The target is a ribosome modulation factor-related protein from Gammaproteobacteria. Its site is a mostly helical surface with a short stretch of loop, and the binder is a nanobody.

Target sequence: MNIKEIDQPKWSLETLNKAYRKGYLFGLSGESNTHCPYQSEVIAAAWEAGWMDGTTAATDASRQTAIA

Starting nanobody: EVQLVESGGGVVQPGGSLRLSCAASGFTFSNAINYWYRQAAGIERELIASIFRNGRTVYVDSVKGRFTISRDNSENTMYLQMNSLRAEDTGLYYCASLEVNIYGGGLSTNPYWGQGTLVTVSS

Predicted structure:
């Protein structure tokens, strides 16, 4: 019964958001973006976007503390 | 008050093109992950394209090469350029946004949705 799609997490918001959140946590922790665990270009793009946001947050927090 | 308002839907022939717009008020698109969804009758609403805060875009396979999402932060507006339209592209098209607070844990859990704009592809 091949409903329609064959695989994939139906292009779901959940899949992209999960990848974004993992990247965000990696960036916030100071980990390199070379640790992206996803092979899919689409899912990896979400991870990298999250990584950039987490890195920005970590960098900004360090600056605020250092300047005080 | 938050609002997302879609526009640009209409009736086109197969092979035709349409450009959808999504105007936001009450929040800033550049502080959100922004999405286009569509829903055909009797089917679950499906994600078709996303644009992240850093400007990166992703598409589902069924629209890759035919649809282009873009964003104009100065107008607080997002677009979906749809080319080479097919009958199966018929449906209600929604924009949606999840705000990002990069200092408060990242992605919000409270999505905003527009009301939808109808696209009909028929001969």
């Amino acid at each position: 019964m091949n409903i329609k799609e064959i695989d994939q997490p139906k292009w779901s918001l959940e899949t992209l958001n999960k990848a974004y959140r993992k990247g965000y946590l990696f960036g916030l922790s100071g980990e390199s973006n070379t640790h992206c665990p996803y092979q899919s270009e689409v899912i990896a793009a979400a991870w990298e976007a999250g990584w950039m946001d987490g890195t920005t947050a970590a960098t900004d927090a360090s600056r605020q503390t250092a300047i005080a | 008050e938050v609002q997302l308002v879609e526009s640009g839907g209409g009736v086109v022939q197969p092979g035709g093109s349409l450009r959808l717009s999504c105007a936001a008020s009450g929040f800033t698109f550049s502080n959100a992950i922004n999405y286009w969804y569509r829903q055909a009758a009797g089917i679950e609403r499906e994600l078709i394209a996303s644009i992240f805060r850093n400007g990166r875009t992703v598409y589902v396979d069924s629209v890759k090469g035919r649809f282009t999402i873009s964003r104009d932060n100065s107008e607080n507006t997002m677009y979906l350029q749809m080319n080479s339209l097919r009958a199966e592209d018929t449906g209600l098209y929604y924009c949606a946004s999840l705000e990002v607070n990069i200092y408060g844990g990242g992605l919000s859990t409270n999505p905003y949705w527009g009301q939808g704009t109808l696209v009909t592809v028929s001969s």

Numbering runs sequentially along each chain rather than by an antibody scheme. At the start, the binder's framework and CDR1 cover target W11, L13, L16 and Y20. CDR2 lies over target A45, A46 and A49 and forms salt bridges with neighbouring E48 and D53, while CDR3 reaches from target L13 past Y24 to D60. All structures and binding outcomes here are computed predictions, with no measured affinities behind them.

## Mutant 1: G106→N

Binder G106, in CDR3, only grazes target Y24. The swap is predicted to be harmless but no help, so the start remains the running best. The asparagine finds no steady partner, and binder Y35 loses its hydrogen bond to target N17 at no apparent cost.

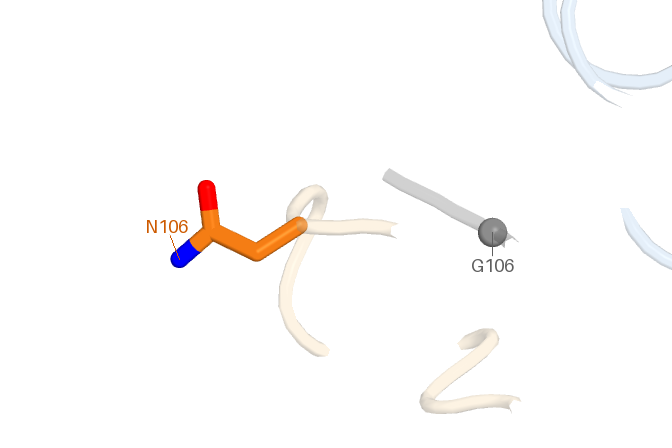
G106→N with the old binder laid onto the new pose and no target residue near enough to draw; close-ups show old side chains gray, new ones orange and target residues blue. Only one of the repeated predictions is pictured each time, with dashes for its possible hydrogen bonds; only those that persist from model to model count as bonds in the text.

## Mutant 2: V100→A, G105→R, G106→L

In CDR3, V100 brushes target Y20 and D53, and both glycines brush target Y24. This mutant is predicted to bind more weakly and is dropped. Its pose is too uncertain to assign contacts. Bulky replacements for adjacent glycines may restrict the loop, but no single swap can be blamed.

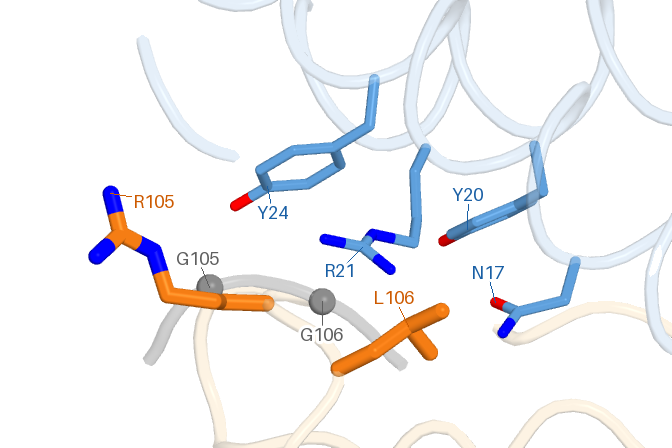
G106→L and G105→R, with target N17, Y20, R21 and Y24.

## Mutant 3: N54→D, V100→I, S108→D

N54 in CDR2 rests against target A49 and M52. In CDR3, V100 skims target Y20 and D53, and S108 skims target R21. Predicted affinity is about the same, and the swaps are not kept. Binder D54, similar in shape to asparagine, preserves the packing. Binder I100 settles against target Y20, and binder D108 has no lasting contact.

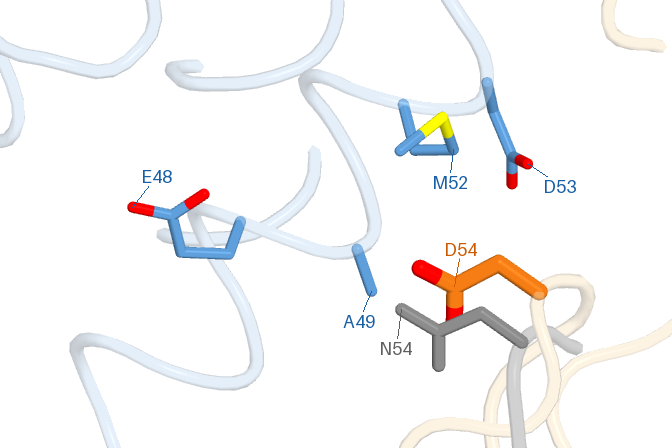
N54→D, with target E48, A49, M52 and D53.

## Mutant 4: R53→S, R56→G, I102→T

The CDR2 arginines R53 and R56 form salt bridges with target D53 and E48 respectively, and R56 also lies against target A45. I102 in CDR3 meets target D53 and T56, its backbone hydrogen-bonding to target Y24. The mutant is inferior by the score and is set aside. No reliable pose emerges. Removing positive charges opposite acidic residues is a plausible cause, as is shrinking the isoleucine.

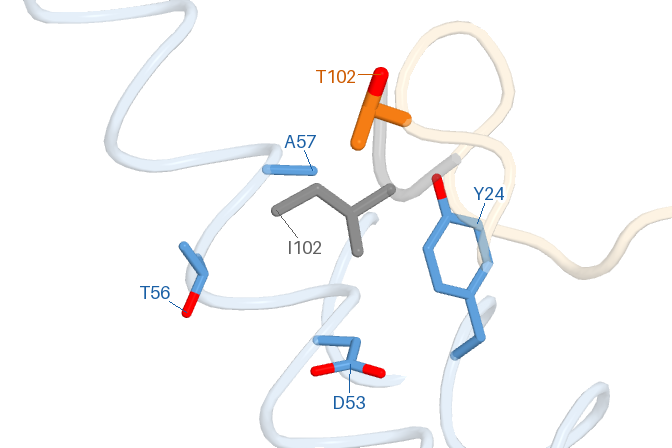
I102→T, with the mutant laid onto the earlier pose beside target Y24, D53, T56 and A57.

## Mutant 5: S50→N

S50 in CDR2 makes only glancing contact with target L16. The mutant is level by the score, so serine stays. Asparagine touches that leucine just as lightly, and a polar amide probably has little to offer it.

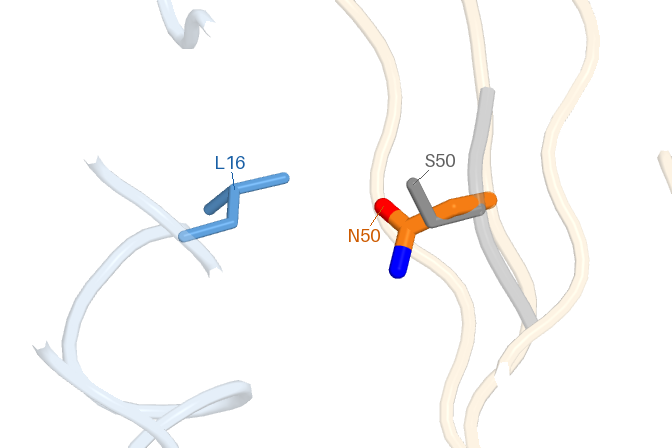
S50→N, with target L16.

## Mutant 6: R53→L, I102→F, G105→I

R53 in CDR2 pairs with target D53. In CDR3, I102 contacts target Y24, D53 and T56, while G105 grazes target Y24. Predicted affinity is lower, and the start stands. Without a trustworthy pose, losing the arginine's charge cannot be separated from possible crowding in CDR3.

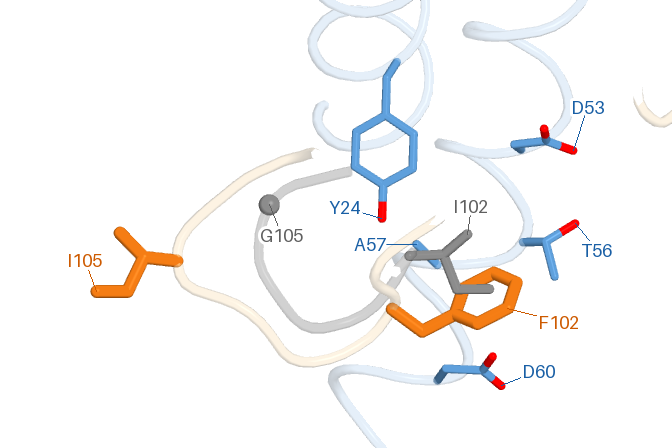
I102→F and G105→I, with target Y24, D53, T56, A57 and D60.

## Mutant 7: Y103→H

Y103 in CDR3 lies against target A57 and D60 and hydrogen-bonds to the latter. The mutant is predicted to bind about as tightly and is not adopted. Histidine keeps the packing and hydrogen bond with target D60, which suggests that the contact with target A57 is dispensable.

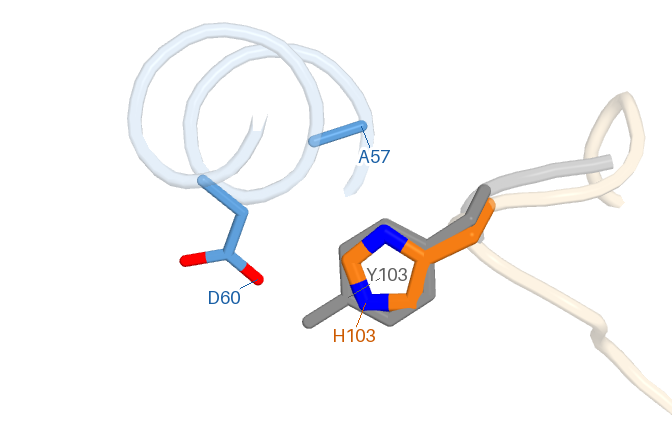
Y103→H, with target A57 and D60.

## Mutant 8: F52→Y

F52 in CDR2 covers target A46 and A49. With this swap alone, the nanobody is predicted to bind far more tightly and becomes the running best.

Tyrosine covers the same alanines, and the contacts change elsewhere. Binder Y37 hydrogen-bonds to the backbone of target W11, binder V58 reaches target A45, and the backbone of binder G106 bonds to target Y24. Binder Y35 loses its bond to target N17, and binder L107 leaves target N17 and Y20. The added hydroxyl may reseat the interface, though the ring's own contacts do not explain the gain.

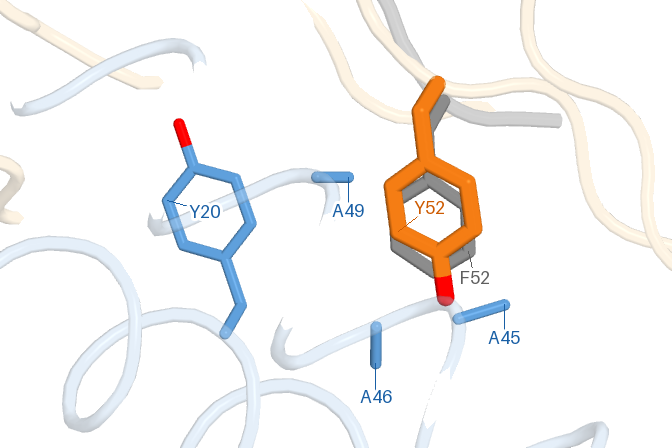
F52→Y, with target Y20, A45, A46 and A49.

## Mutant 9: V100→I

In the new running best, V100 in CDR3 sits against target Y20. Predicted affinity hardly moves, and valine stays. Isoleucine meets the same ring, so its extra carbon seems to add little.

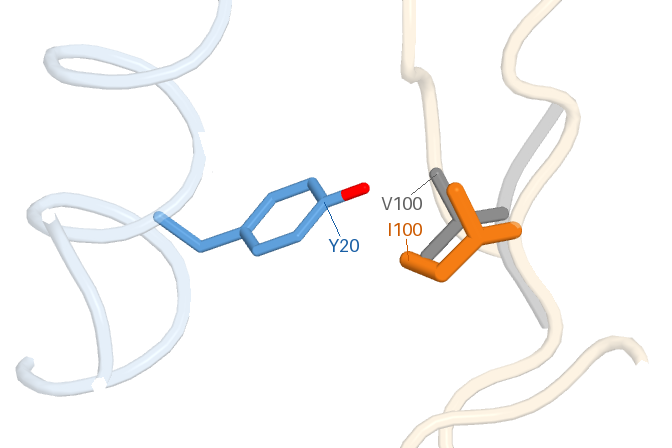
V100→I, with target Y20.

## Mutant 10: Y35→G, Y52→F, I102→L

Y35 in CDR1 covers target L13 and L16, Y52 in CDR2 covers target A46 and A49, and I102 in CDR3 contacts target Y24, D53 and T56. Together the swaps are predicted to be harmful, and none is kept.

The pose shifts. Binder G35 scarcely reaches target L13, and binder L102 only brushes target Y20 and Y24, although binder F52 spreads over target L16, A45, A46 and A49. Undoing the swap of mutant 8 probably contributes, and the thinner packing at the other positions may too.

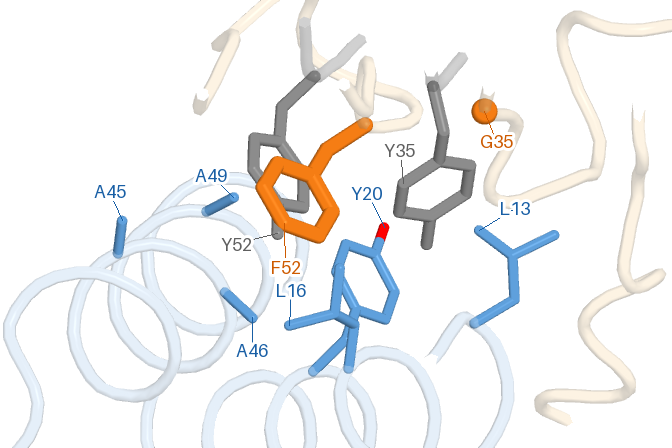
Y52→F and Y35→G, with target L13, L16, Y20, A45, A46 and A49.

## Mutant 11: G106→F

G106 in CDR3 now hydrogen-bonds through its backbone to target Y24. The mutant is predicted to bind more weakly, so glycine stays. Phenylalanine holds no steady contact, and binder S108 loses a hydrogen bond to target N17, though binder L107 regains target Y20. Glycine may permit the loop shape that makes the backbone bond. That would fit the neutral G106→N, which had no such bond to lose.

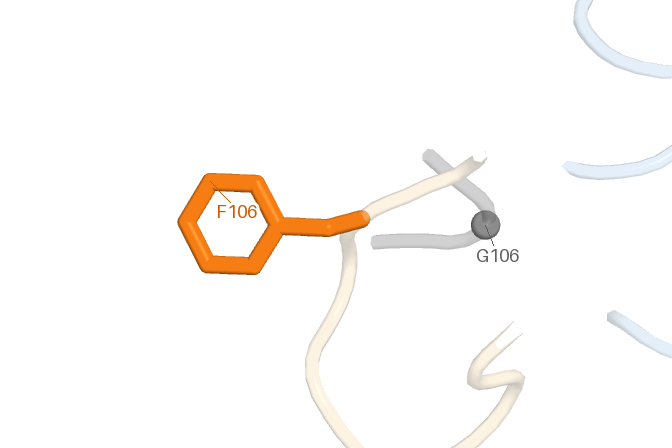
G106→F, with the old binder laid onto the new pose and no target residue near enough to draw.

## Mutant 12: N34→M, E99→V, Y103→H

Neither N34 in CDR1 nor E99 in CDR3 steadily touches the target, while Y103 in CDR3 engages target A57 and D60. The mutant is far superior by the score, and all three swaps enter the running best.

None of the new side chains has a steady target contact. Instead, binder Y52 gains a hydrogen bond to the backbone of target A46, binder I102 leans on target Y24, and binder V58 trades target A45 for E41. Binder Y37 and R53 lose packing with target L13 and D53 respectively. The swaps may act indirectly by shaping the loops. Y103→H alone is neutral in the starting design, but credit here cannot be assigned.

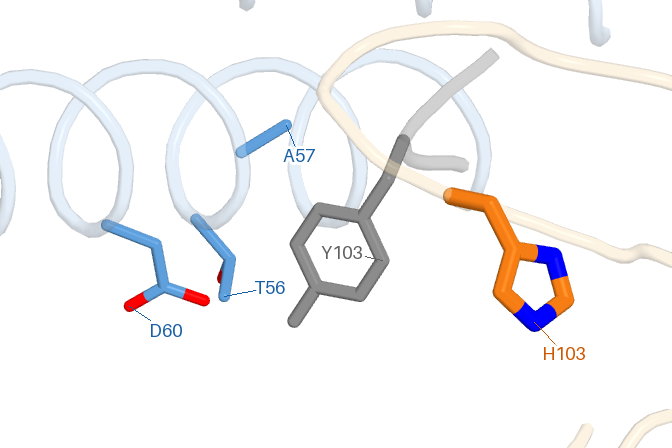
Y103→H, with target T56, A57 and D60.

## Mutant 13: A96→I, V100→F, I102→T

In CDR3, A96 grazes target L13, V100 meets target Y20, and I102 lies against target Y24 and D53. Predicted affinity is far lower, and the mutant is discarded.

Binder I96 and F100 pack against target L13 and Y20 respectively. However, binder T102 hardly reaches target Y24, and binder G105 loses its backbone hydrogen bond to that tyrosine. A looser hold there is a likely cause, though the swaps are not separated.

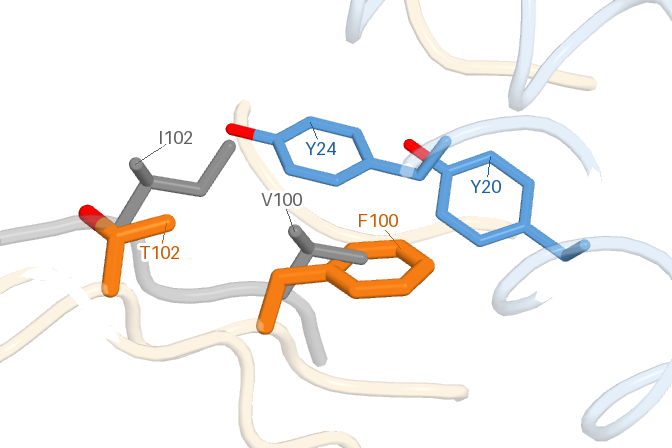
I102→T and V100→F, with the old binder laid onto the new pose beside target Y20 and Y24.

## Mutant 14: N54→M, R56→F, Y112→S

In CDR2, N54 brushes target M52, while R56 forms salt bridges with target E41 and E48 and rests on target A45. Y112 in CDR3 skims target L13. The set is predicted to be very harmful and is not kept.

Binder M54 and S112 have no stable partners. Binder F56 still covers target A45 but cannot pair with the glutamates, which suggests that packing does not substitute for charge here.

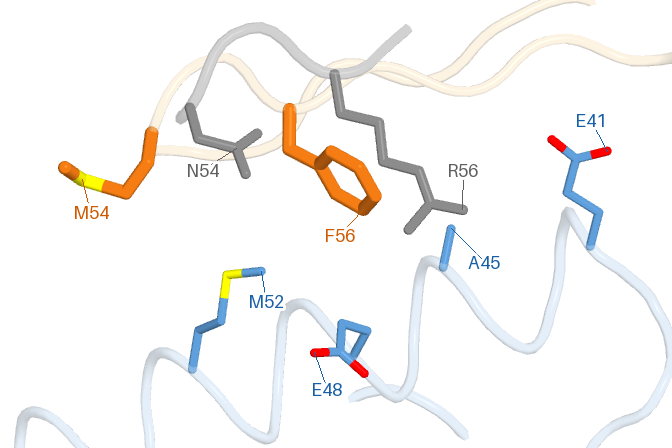
R56→F and N54→M, with target E41, A45, E48 and M52.

## Mutant 15: R56→Y, S97→D, I102→L

R56 in CDR2 engages target E41, A45 and E48. In CDR3, S97 grazes target L13 and I102 rests on target Y24 and D53. By the score this mutant is far inferior, leaving the running best unchanged.

The nanobody shifts. Binder Y56 only brushes target E41 and A45, binder D97 stays marginal at target L13, and binder L102 has no steady contact. CDR3 also loses other contacts with target Y24 and a hydrogen bond to target N17. New packing of binder E46 on target K10 and binder A96 on target L13 apparently cannot offset the losses in both loops.

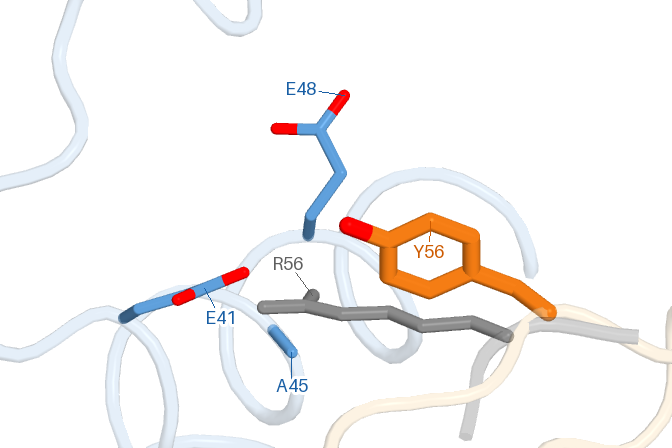
R56→Y, with target E41, A45 and E48.

## Mutant 16: P111→V

P111 in CDR3 sits against target L13. The swap is predicted to be harmless, with no gain to carry forward. Valine keeps that contact, and binder L98 picks up target Y20. Either compact, nonpolar side chain seems to serve.

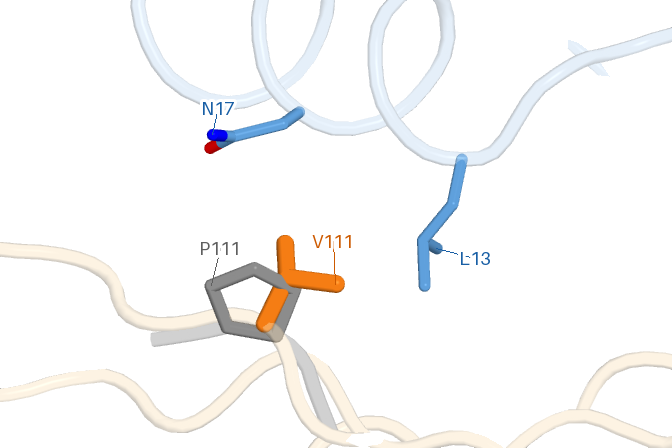
P111→V, with target L13 and N17.

## Mutant 17: G105→E

The backbone of G105 in CDR3 hydrogen-bonds to target Y24. Predicted affinity is essentially unchanged, and glycine stays. Glutamate preserves the bond and reaches target L28 and A61, nonpolar partners that may offer a charged side chain little benefit.

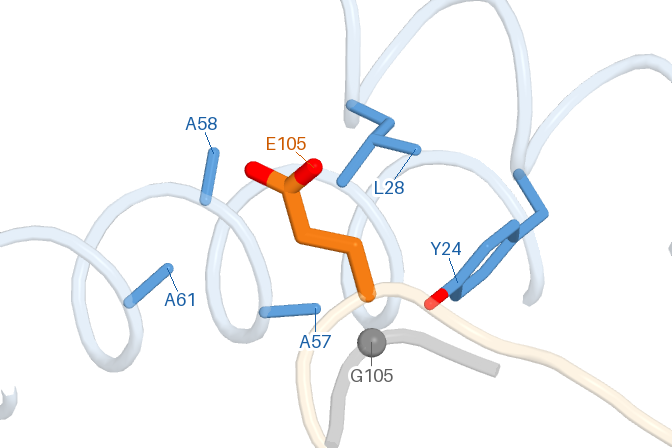
G105→E, with target Y24, L28, A57, A58 and A61.

## Mutant 18: Y52→L

Y52 in CDR2 spans target A45, A46 and A49 and hydrogen-bonds to the backbone of target A46. The mutant is predicted to bind more weakly and is dropped.

Leucine reaches only target A49. Binder R56 leaves target A45 and binder G105 loses its bond to target Y24, although binder L47, A96 and L98 gain packing. Phenylalanine and leucine are both inferior to tyrosine by the score, so the patch seems to favor a flat ring carrying a hydroxyl.

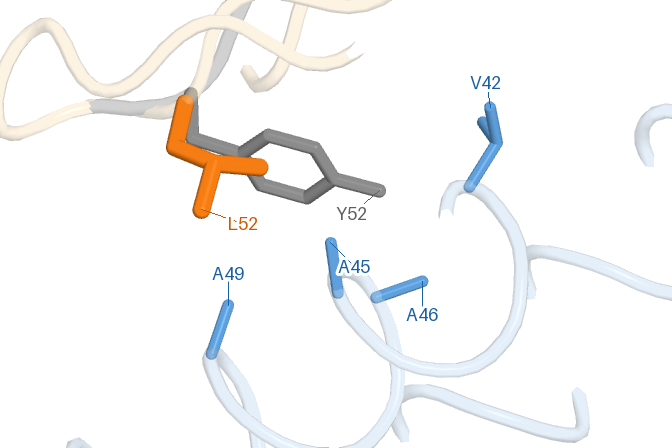
Y52→L, with target V42, A45, A46 and A49.

## The resulting design

Mutant 12 is the overall best. It carries N34→M, F52→Y, E99→V and Y103→H, has a confidently modelled interface, and is predicted to bind far more tightly than the start.

Final nanobody: EVQLVESGGGVVQPGGSLRLSCAASGFTFSNAIMYWYRQAAGIERELIASIYRNGRTVYVDSVKGRFTISRDNSENTMYLQMNSLRAEDTGLYYCASLVVNIHGGGLSTNPYWGQGTLVTVSS

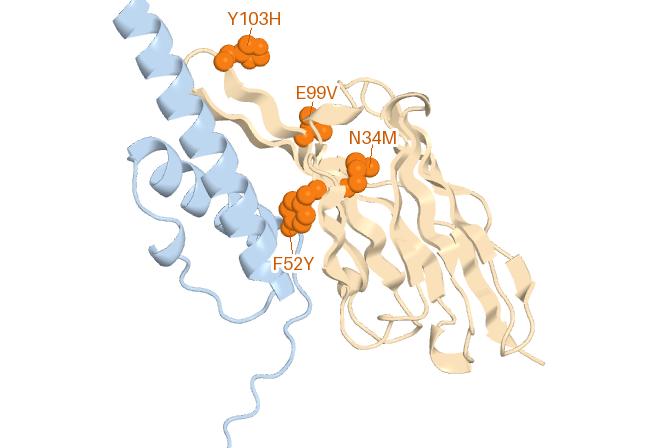
The whole final complex, with the target pale blue, the binder pale orange and side chains that differ from the start as orange spheres.

In CDR2, the predictions favor tyrosine at position 52, where the target's small alanines leave room for a ring and access to the backbone. They also appear to favor binder R53 opposite target D53 and binder R56 opposite target E41 and E48, although these arginines change only in combined swaps.

In CDR3, they favor valine or isoleucine at 100 against target Y20, isoleucine at 102 against target Y24 and D53, and glycine over a bulky residue at 106. Binder L107 and T109 hold the target helix around Y20 and R21, while binder Y35, Y37, L47, P111 and W113 supply aromatic and nonpolar side chains around target W11, L13 and L16. Binder M34, V99 and H103 are favored as a set, despite making no steady contact.

The predictions argue against removing the CDR2 charges, replacing binder Y52 or I102, or disturbing the CDR3 backbone beside target Y24. Extra contacts elsewhere bring little predicted gain and do not make up for those losses.